The starting design was a 74-residue, three-helix minibinder that lay against a winged helix-turn-helix transcriptional regulator from Alphaproteobacteria, mainly through its first two helices. Nothing was measured; all structures and outcomes here were computed predictions.

Target sequence: MARKKTSGSNGSSPAQGGNGEPPKTEEQDFEAFRFIETFSDVGRLLEQNYDLRSGLSRHQTRVVVALLNQDGQTQTELANALGIHKVSAGIYISELEEMGLVERRPHPKDGRAKCIFLTQTLYDLRGGGEEIIKTLHAGIIKGLSDTDYQSFMSSMEIIRTNLEALKAEVPQTDG

Starting design: DDDGGFFFSLNAAFIIFLILLKKADGVPSSTRKSMIRQFLRALDDVDDGDDEKLFSALLSVLRSMRRVIERARQ

Backbone model:
């Protein structure tokens, strides 16, 4: 018995417009939601991967950046510069010291004071920050050809420009 | 001015900051110090837990740094 019986039914065709005009209309109807969800998930996963690999806390980062601005500060000077309690600054400094990113040295003119210095490990990370990003980037794009990657980046630039223009079309409501 | 942002890791922002700071080696020392202070101020000005505001502030600093570096190379 042949399965036979296709009533060539003209079911209603959903004709919905999106930016794309591919022939598969049902998937196009959900493409806007897929884009938003995928873009958001990729962003969160990117963030998580950077955080898992060599995360400094916000306050640890503030200490490092303050030392990039002026190396060799005392714990009290760092606490004042950051507007935090000296005990808290001491905790963040000790955490960074255990990571090997800072070290305490005696003050050259006051042996009771300690000055906090960025180590060569931090300076190597500054020069090796490109290597960290390069290594993670290679893993992120694994499986994409160079052509596919270049096309993706070109598309992202167009999308960024369009989003900037769309934002500019909305009247600002500060309040 | 505000930039549209993407989801953004503090650690990614810091790494990008370090890369841009290295590329600014040919920029005057006072300008590089201003970049550092701007990044620190962005870290300071946003309450803990307001990640979207923090990311917007940090991205604004990074974009400004890139533009300064690009102008210096012209």

Binder helix 1 set Phe14 against target Leu56, Thr61, Val64 and Val65, while helix 2 covered Val65 with Ile36, Phe39 and Leu40. Binder Lys23, Asp44 and Asp48 formed salt bridges with target Glu130, Arg62 and Arg58, respectively. Each mutant was made from, and compared with, the parent, meaning the best design so far.

Predicted affinity following p.Phe17Tyr and p.Asp48Lys turned out much lower. In the parent, Phe17 of helix 1 rested on target Val65 and loop residue Asp48 paired with target Arg58; the mutant could not be placed reliably. Charge repulsion or a hydroxyl beside valine may have been responsible.

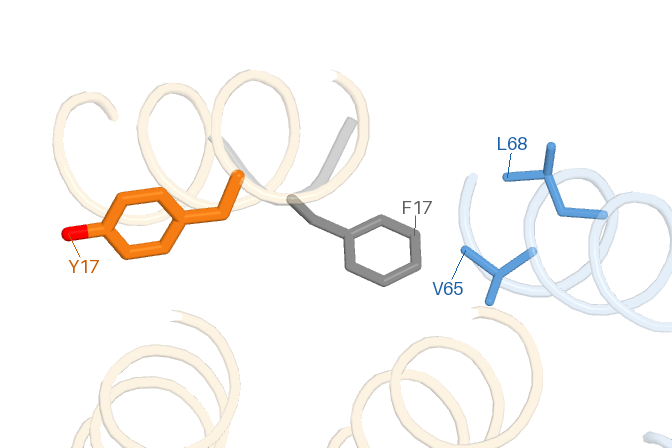
Close-up of p.Phe17Tyr, the mutant overlaid on the parent's pose, with the old side chain gray, the new one orange, and target Val65 and Leu68 blue. Dashes in these pictures mark polar contacts in a single prediction; the discussion ignores those that don't recur across predictions.

The sequence containing p.Lys33Asn and p.Leu43Tyr, both in helix 2, was predicted to bind far more loosely. Lys33 had only grazed target Asn69, but Leu43 had fitted against target Thr61 and Arg62, its backbone hydrogen-bonded to Arg58. No dependable binding mode emerged, perhaps because tyrosine was too bulky there.

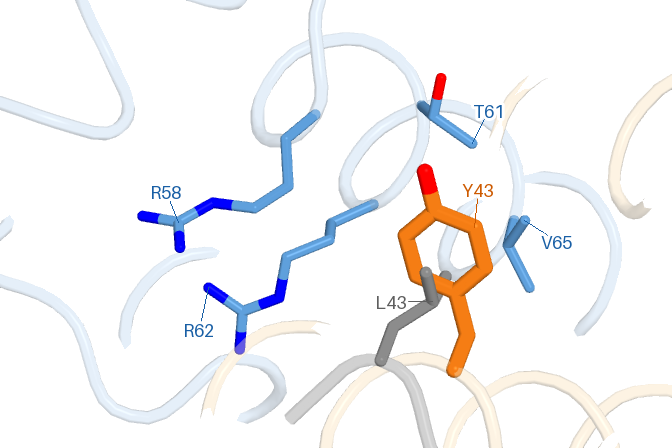
The p.Leu43Tyr change with target Arg58, Thr61, Arg62 and Val65.

Mutant p.Asp3Arg with p.Phe39Ile — predicted effect: strongly unfavorable for binding. Loop residue Asp3 had made no lasting contact, whereas Phe39 had covered target Val65. The mutant's placement was uncertain; the shorter, branched isoleucine may not have replaced the ring, though the charge reversal could also have mattered.

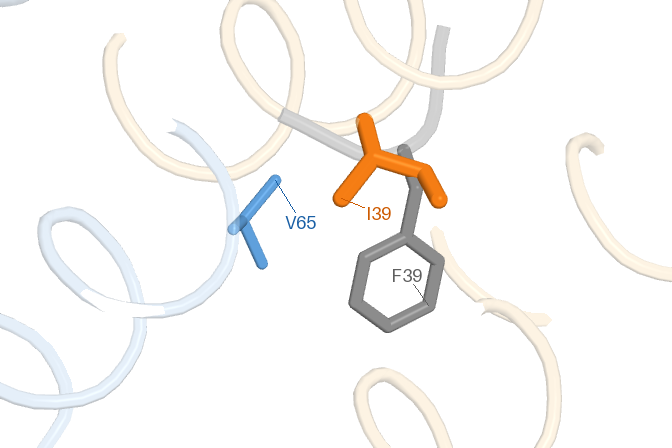
The p.Phe39Ile change beside target Val65.

Computed affinity after p.Phe14Tyr and p.Phe17Tyr fell sharply. Both rings had touched target Val65, with Phe14 also reaching Leu56, Thr61 and Val64, and the complex was now poorly defined. Burying hydroxyls on a largely nonpolar surface was a plausible cost.

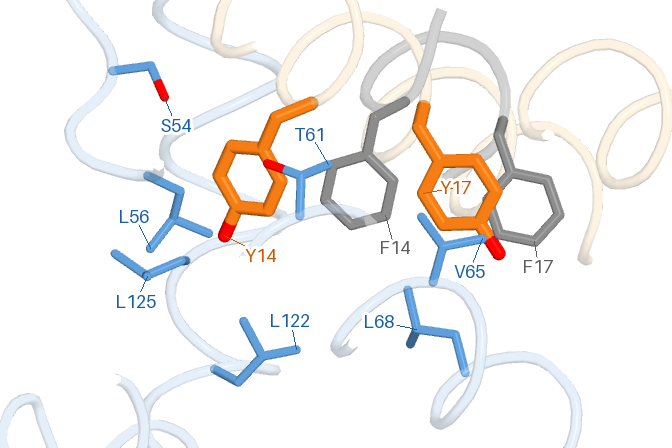
Changes p.Phe14Tyr and p.Phe17Tyr among target Leu56, Thr61, Val65, Leu68 and Leu122.

With p.Phe17Lys and p.Asp48Tyr, the sequence was expected to hold the target much more weakly. A charge replaced the ring on target Val65, and the acid that had paired with target Arg58 was gone. Either could explain why no trustworthy arrangement was found.

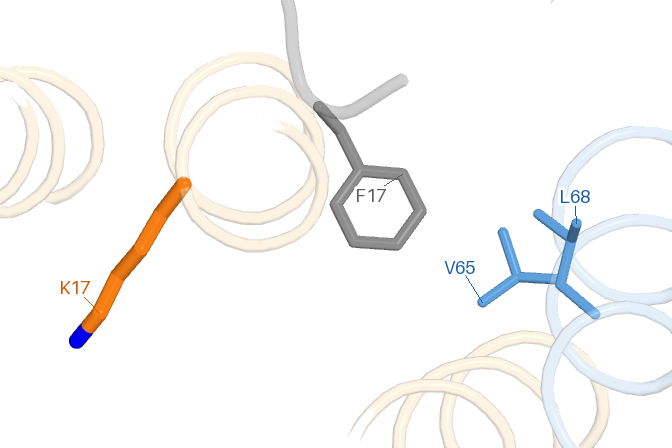
The p.Phe17Lys change, overlaid on the parent's pose, with target Val65 and Leu68.

For p.Lys33Thr with p.Ile36Tyr, the modelled effect on binding was highly unfavorable. Ile36 had nestled against target Val65, Leu68 and Asn69, while Lys33 merely brushed Asn69. The binder took up no clear position, possibly because the larger ring crowded helix 2 away.

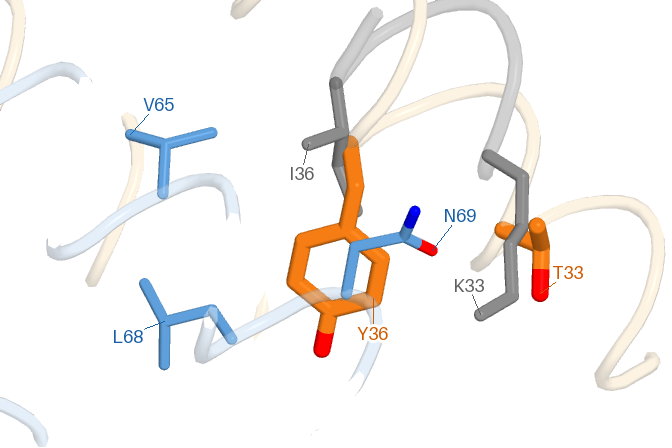
Changes p.Ile36Tyr and p.Lys33Thr near target Val65, Leu68 and Asn69.

Predicted affinity following p.Ala13Ser and p.Leu40Met turned out higher. Binder position 13, in helix 1, had no consistent contact before or after. Met40 kept leucine's contacts with target Val65 and Ala66 but exchanged Arg62 and Leu82 for Asn69. Elsewhere, binder Phe8 gained target Tyr50, binder Ile19 lost target Ile133, and binder Lys22 and Arg67 approached the like charges of target Arg126 and Arg160. Flexible methionine may have suited the surface better, but neither change was tested alone. This mutant became the parent.

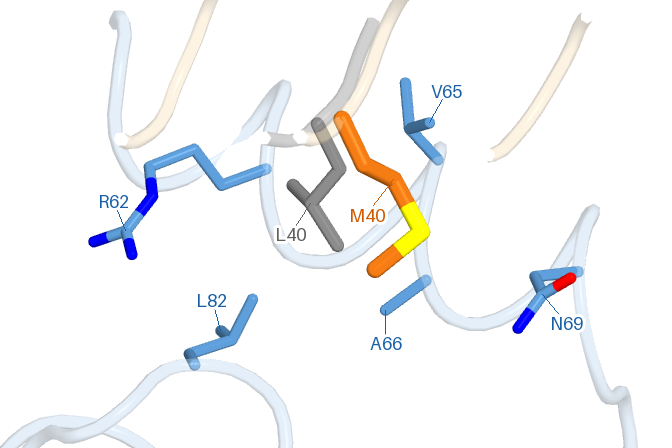
The p.Leu40Met change with target Arg62, Val65, Ala66, Asn69 and Leu82.

The sequence carrying p.Leu10Ala and p.Ala12Pro was computed to bind far less tightly. Ala10 lost leucine's contact with target Arg58. Pro12 pressed closer to target Tyr50 than alanine had, but binder Phe8 left that ring and binder Asn11 left target Gly55. Lost packing, or proline straining helix 1, could have been the cause.

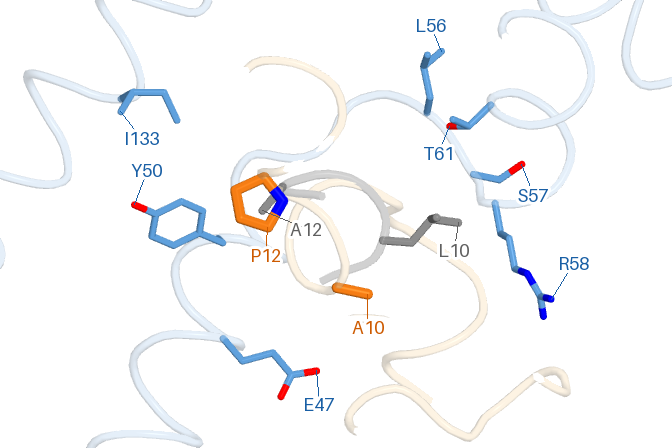
Changes p.Leu10Ala and p.Ala12Pro with target Glu47, Tyr50, Ser57 and Arg58.

Mutant p.Phe14Tyr with p.Lys22Arg — predicted effect: very unfavorable for binding. Tyr14 retained target Leu56, Thr61, Val64 and Val65 but lost Leu122. Further along helix 1, residue 22 moved from target Arg126 to Gly127 and a salt bridge with Glu130. Binder Asn11 gained a hydrogen bond to target Asp51, while binder Phe8 lost target Tyr50. A poorer fit at position 14 may have outweighed the new polar contacts.

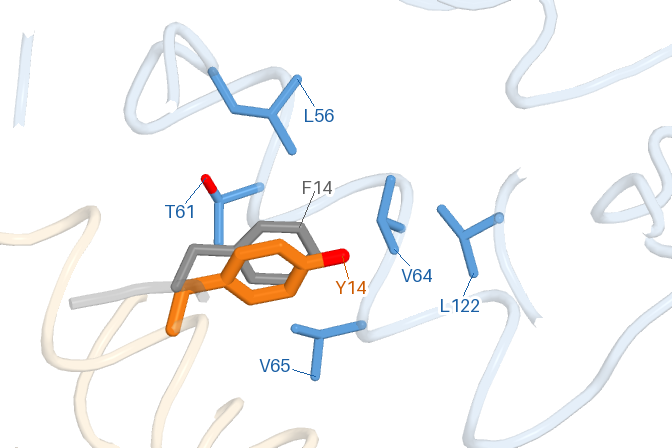
The p.Phe14Tyr change among target Leu56, Thr61, Val64, Val65 and Leu122.

Modelled affinity after p.Phe14His and p.Arg37Glu came out far lower. Arg37, in helix 2, had only skimmed target Asn69, whereas Phe14 had occupied the target's hydrophobic patch. The mutant could not be positioned with confidence. As with tyrosine, a more polar ring seemed ill suited there, though the charge reversal remained a possible contributor.

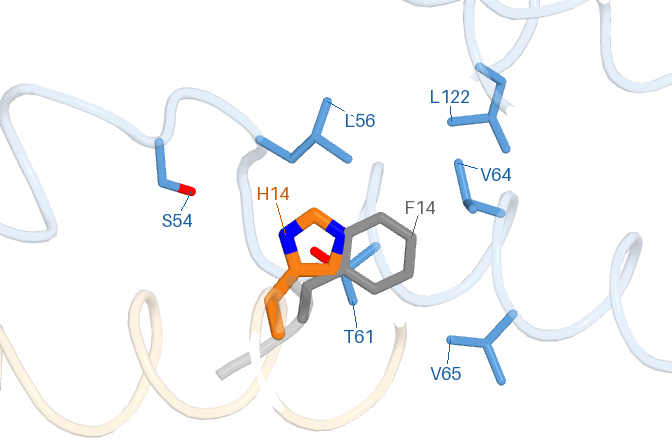
The p.Phe14His change with target Leu56, Thr61, Val64, Val65 and Leu122.

The sequence containing p.Asp44Glu and p.Arg63Lys was predicted to bind much more loosely. Glu44 preserved helix 2's salt bridge to target Arg62, and position 63, in helix 3, had no persistent contact either way. Contacts shifted in helix 1: Phe8 lost target Tyr50, Ser9 gained target Glu47, and Asn11 traded target Gly55 for Asp51. The contacts at the changed sites did not explain the drop.

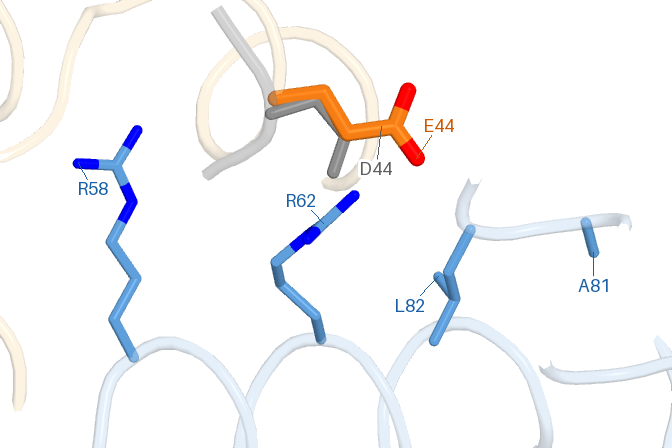
The p.Asp44Glu change with target Arg58, Arg62, Ala81 and Leu82.

For p.Phe7Tyr with p.Phe17Tyr, the computed effect on binding was strongly unfavorable. Residue 7, early in helix 1, moved its faint contact from target Glu47 to Asp51, and residue 17 still brushed target Val65 and Leu68. These small differences left the result unexplained.

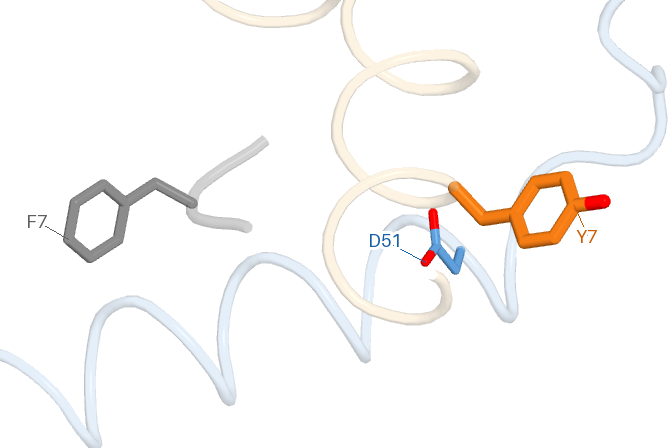
The p.Phe7Tyr change near target Asp51, with the parent overlaid on the mutant's pose.

Expected affinity following p.Phe7Thr and p.Leu18Arg turned out much lower. Leu18, in helix 1, had lain against target Leu122 and Arg126; arginine instead hydrogen-bonded to the Leu122 backbone and leaned on target Leu125. Thr7 grazed target Asp51 rather than Glu47. The binder shifted, bringing its Phe6 onto target Arg58 and its Phe8 onto target Glu47. A positive charge probably sat poorly among the target's leucines and Arg126.

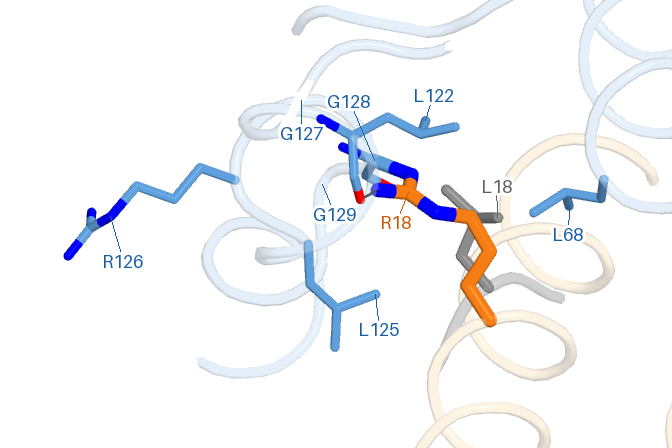
The p.Leu18Arg change with target Leu68, Leu122, Leu125 and Arg126.

With p.Phe7Trp and p.Ile36Gly, the sequence was modelled as binding far more weakly. Phe7 had scarcely reached target Glu47, but Ile36 had rested on target Leu68 and Asn69. No reliable complex was obtained. Glycine removed that side chain and may also have loosened helix 2; tryptophan's share was unknown.

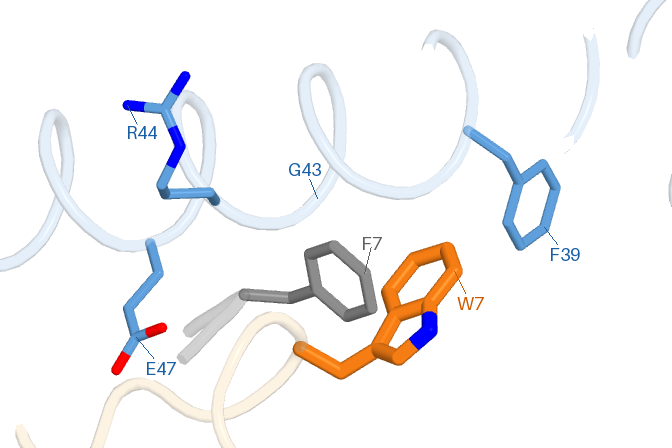
The p.Phe7Trp change with target Phe39, Gly43, Arg44 and Glu47.

Mutant p.Phe7Met with p.Asp47Gln — predicted effect: favorable for binding. Met7 lightly touched target Leu56 instead of Glu47, and loop residue 47 kept only a glancing contact with target Arg58. The contacts did not account for the gain, and neither change could be credited alone. Both were kept.

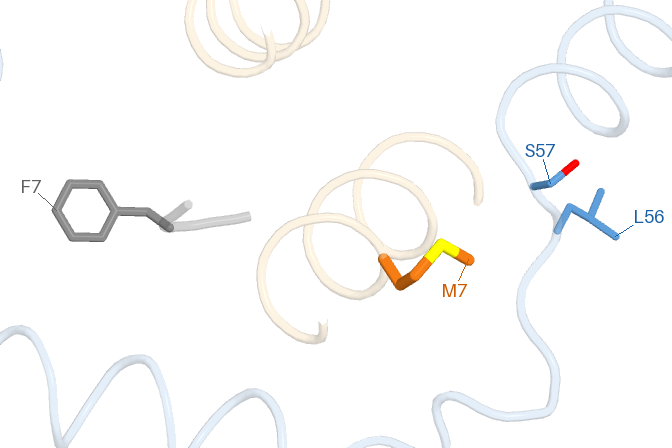
The p.Phe7Met change near target Leu56 and Ser57, with the parent overlaid on the mutant's pose.

The best design overall carried p.Phe7Met, p.Ala13Ser, p.Leu40Met and p.Asp47Gln. It was predicted to bind far better than the start, with a confidently modelled interface.

Final design: DDDGGFMFSLNASFIIFLILLKKADGVPSSTRKSMIRQFMRALDDVQDGDDEKLFSALLSVLRSMRRVIERARQ

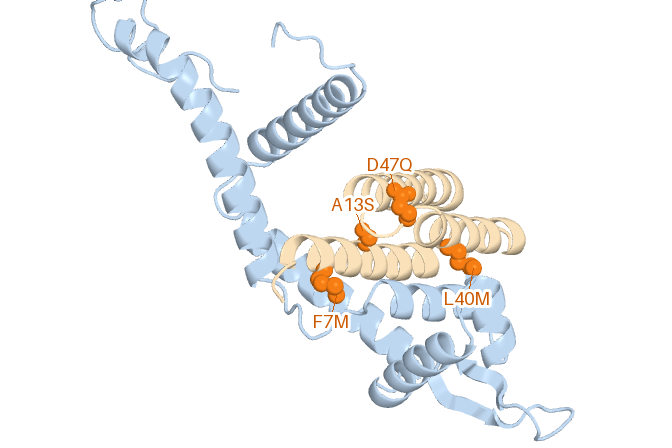
The final complex, target pale blue and binder pale orange, with side chains that differ from the start as orange spheres.

The predictions favored nonpolar cover for the target surface around Val65 and Leu122: phenylalanine at binder positions 14, 17 and 39, leucine at 18 and 43, isoleucine at 36 and methionine at 40. They also favored binder Leu10 beside target Arg58 and binder Phe8 on target Tyr50, a contact lost in several poorer mutants. Around this core, the best design paired its Lys23, Asp44 and Glu52 with target Glu130, Arg62 and Lys167, and held target Arg58 through the backbones of binder Leu43 and Val46.

Because changes came in pairs, preferences at single positions remained inferences. With that limit, the predictions disfavored binders with more polar side chains at 14, 17 or 18, tyrosine at 36 or 43, smaller residues at 10, 36 or 39, proline at 12, a longer acid at 44, or no acid at 48.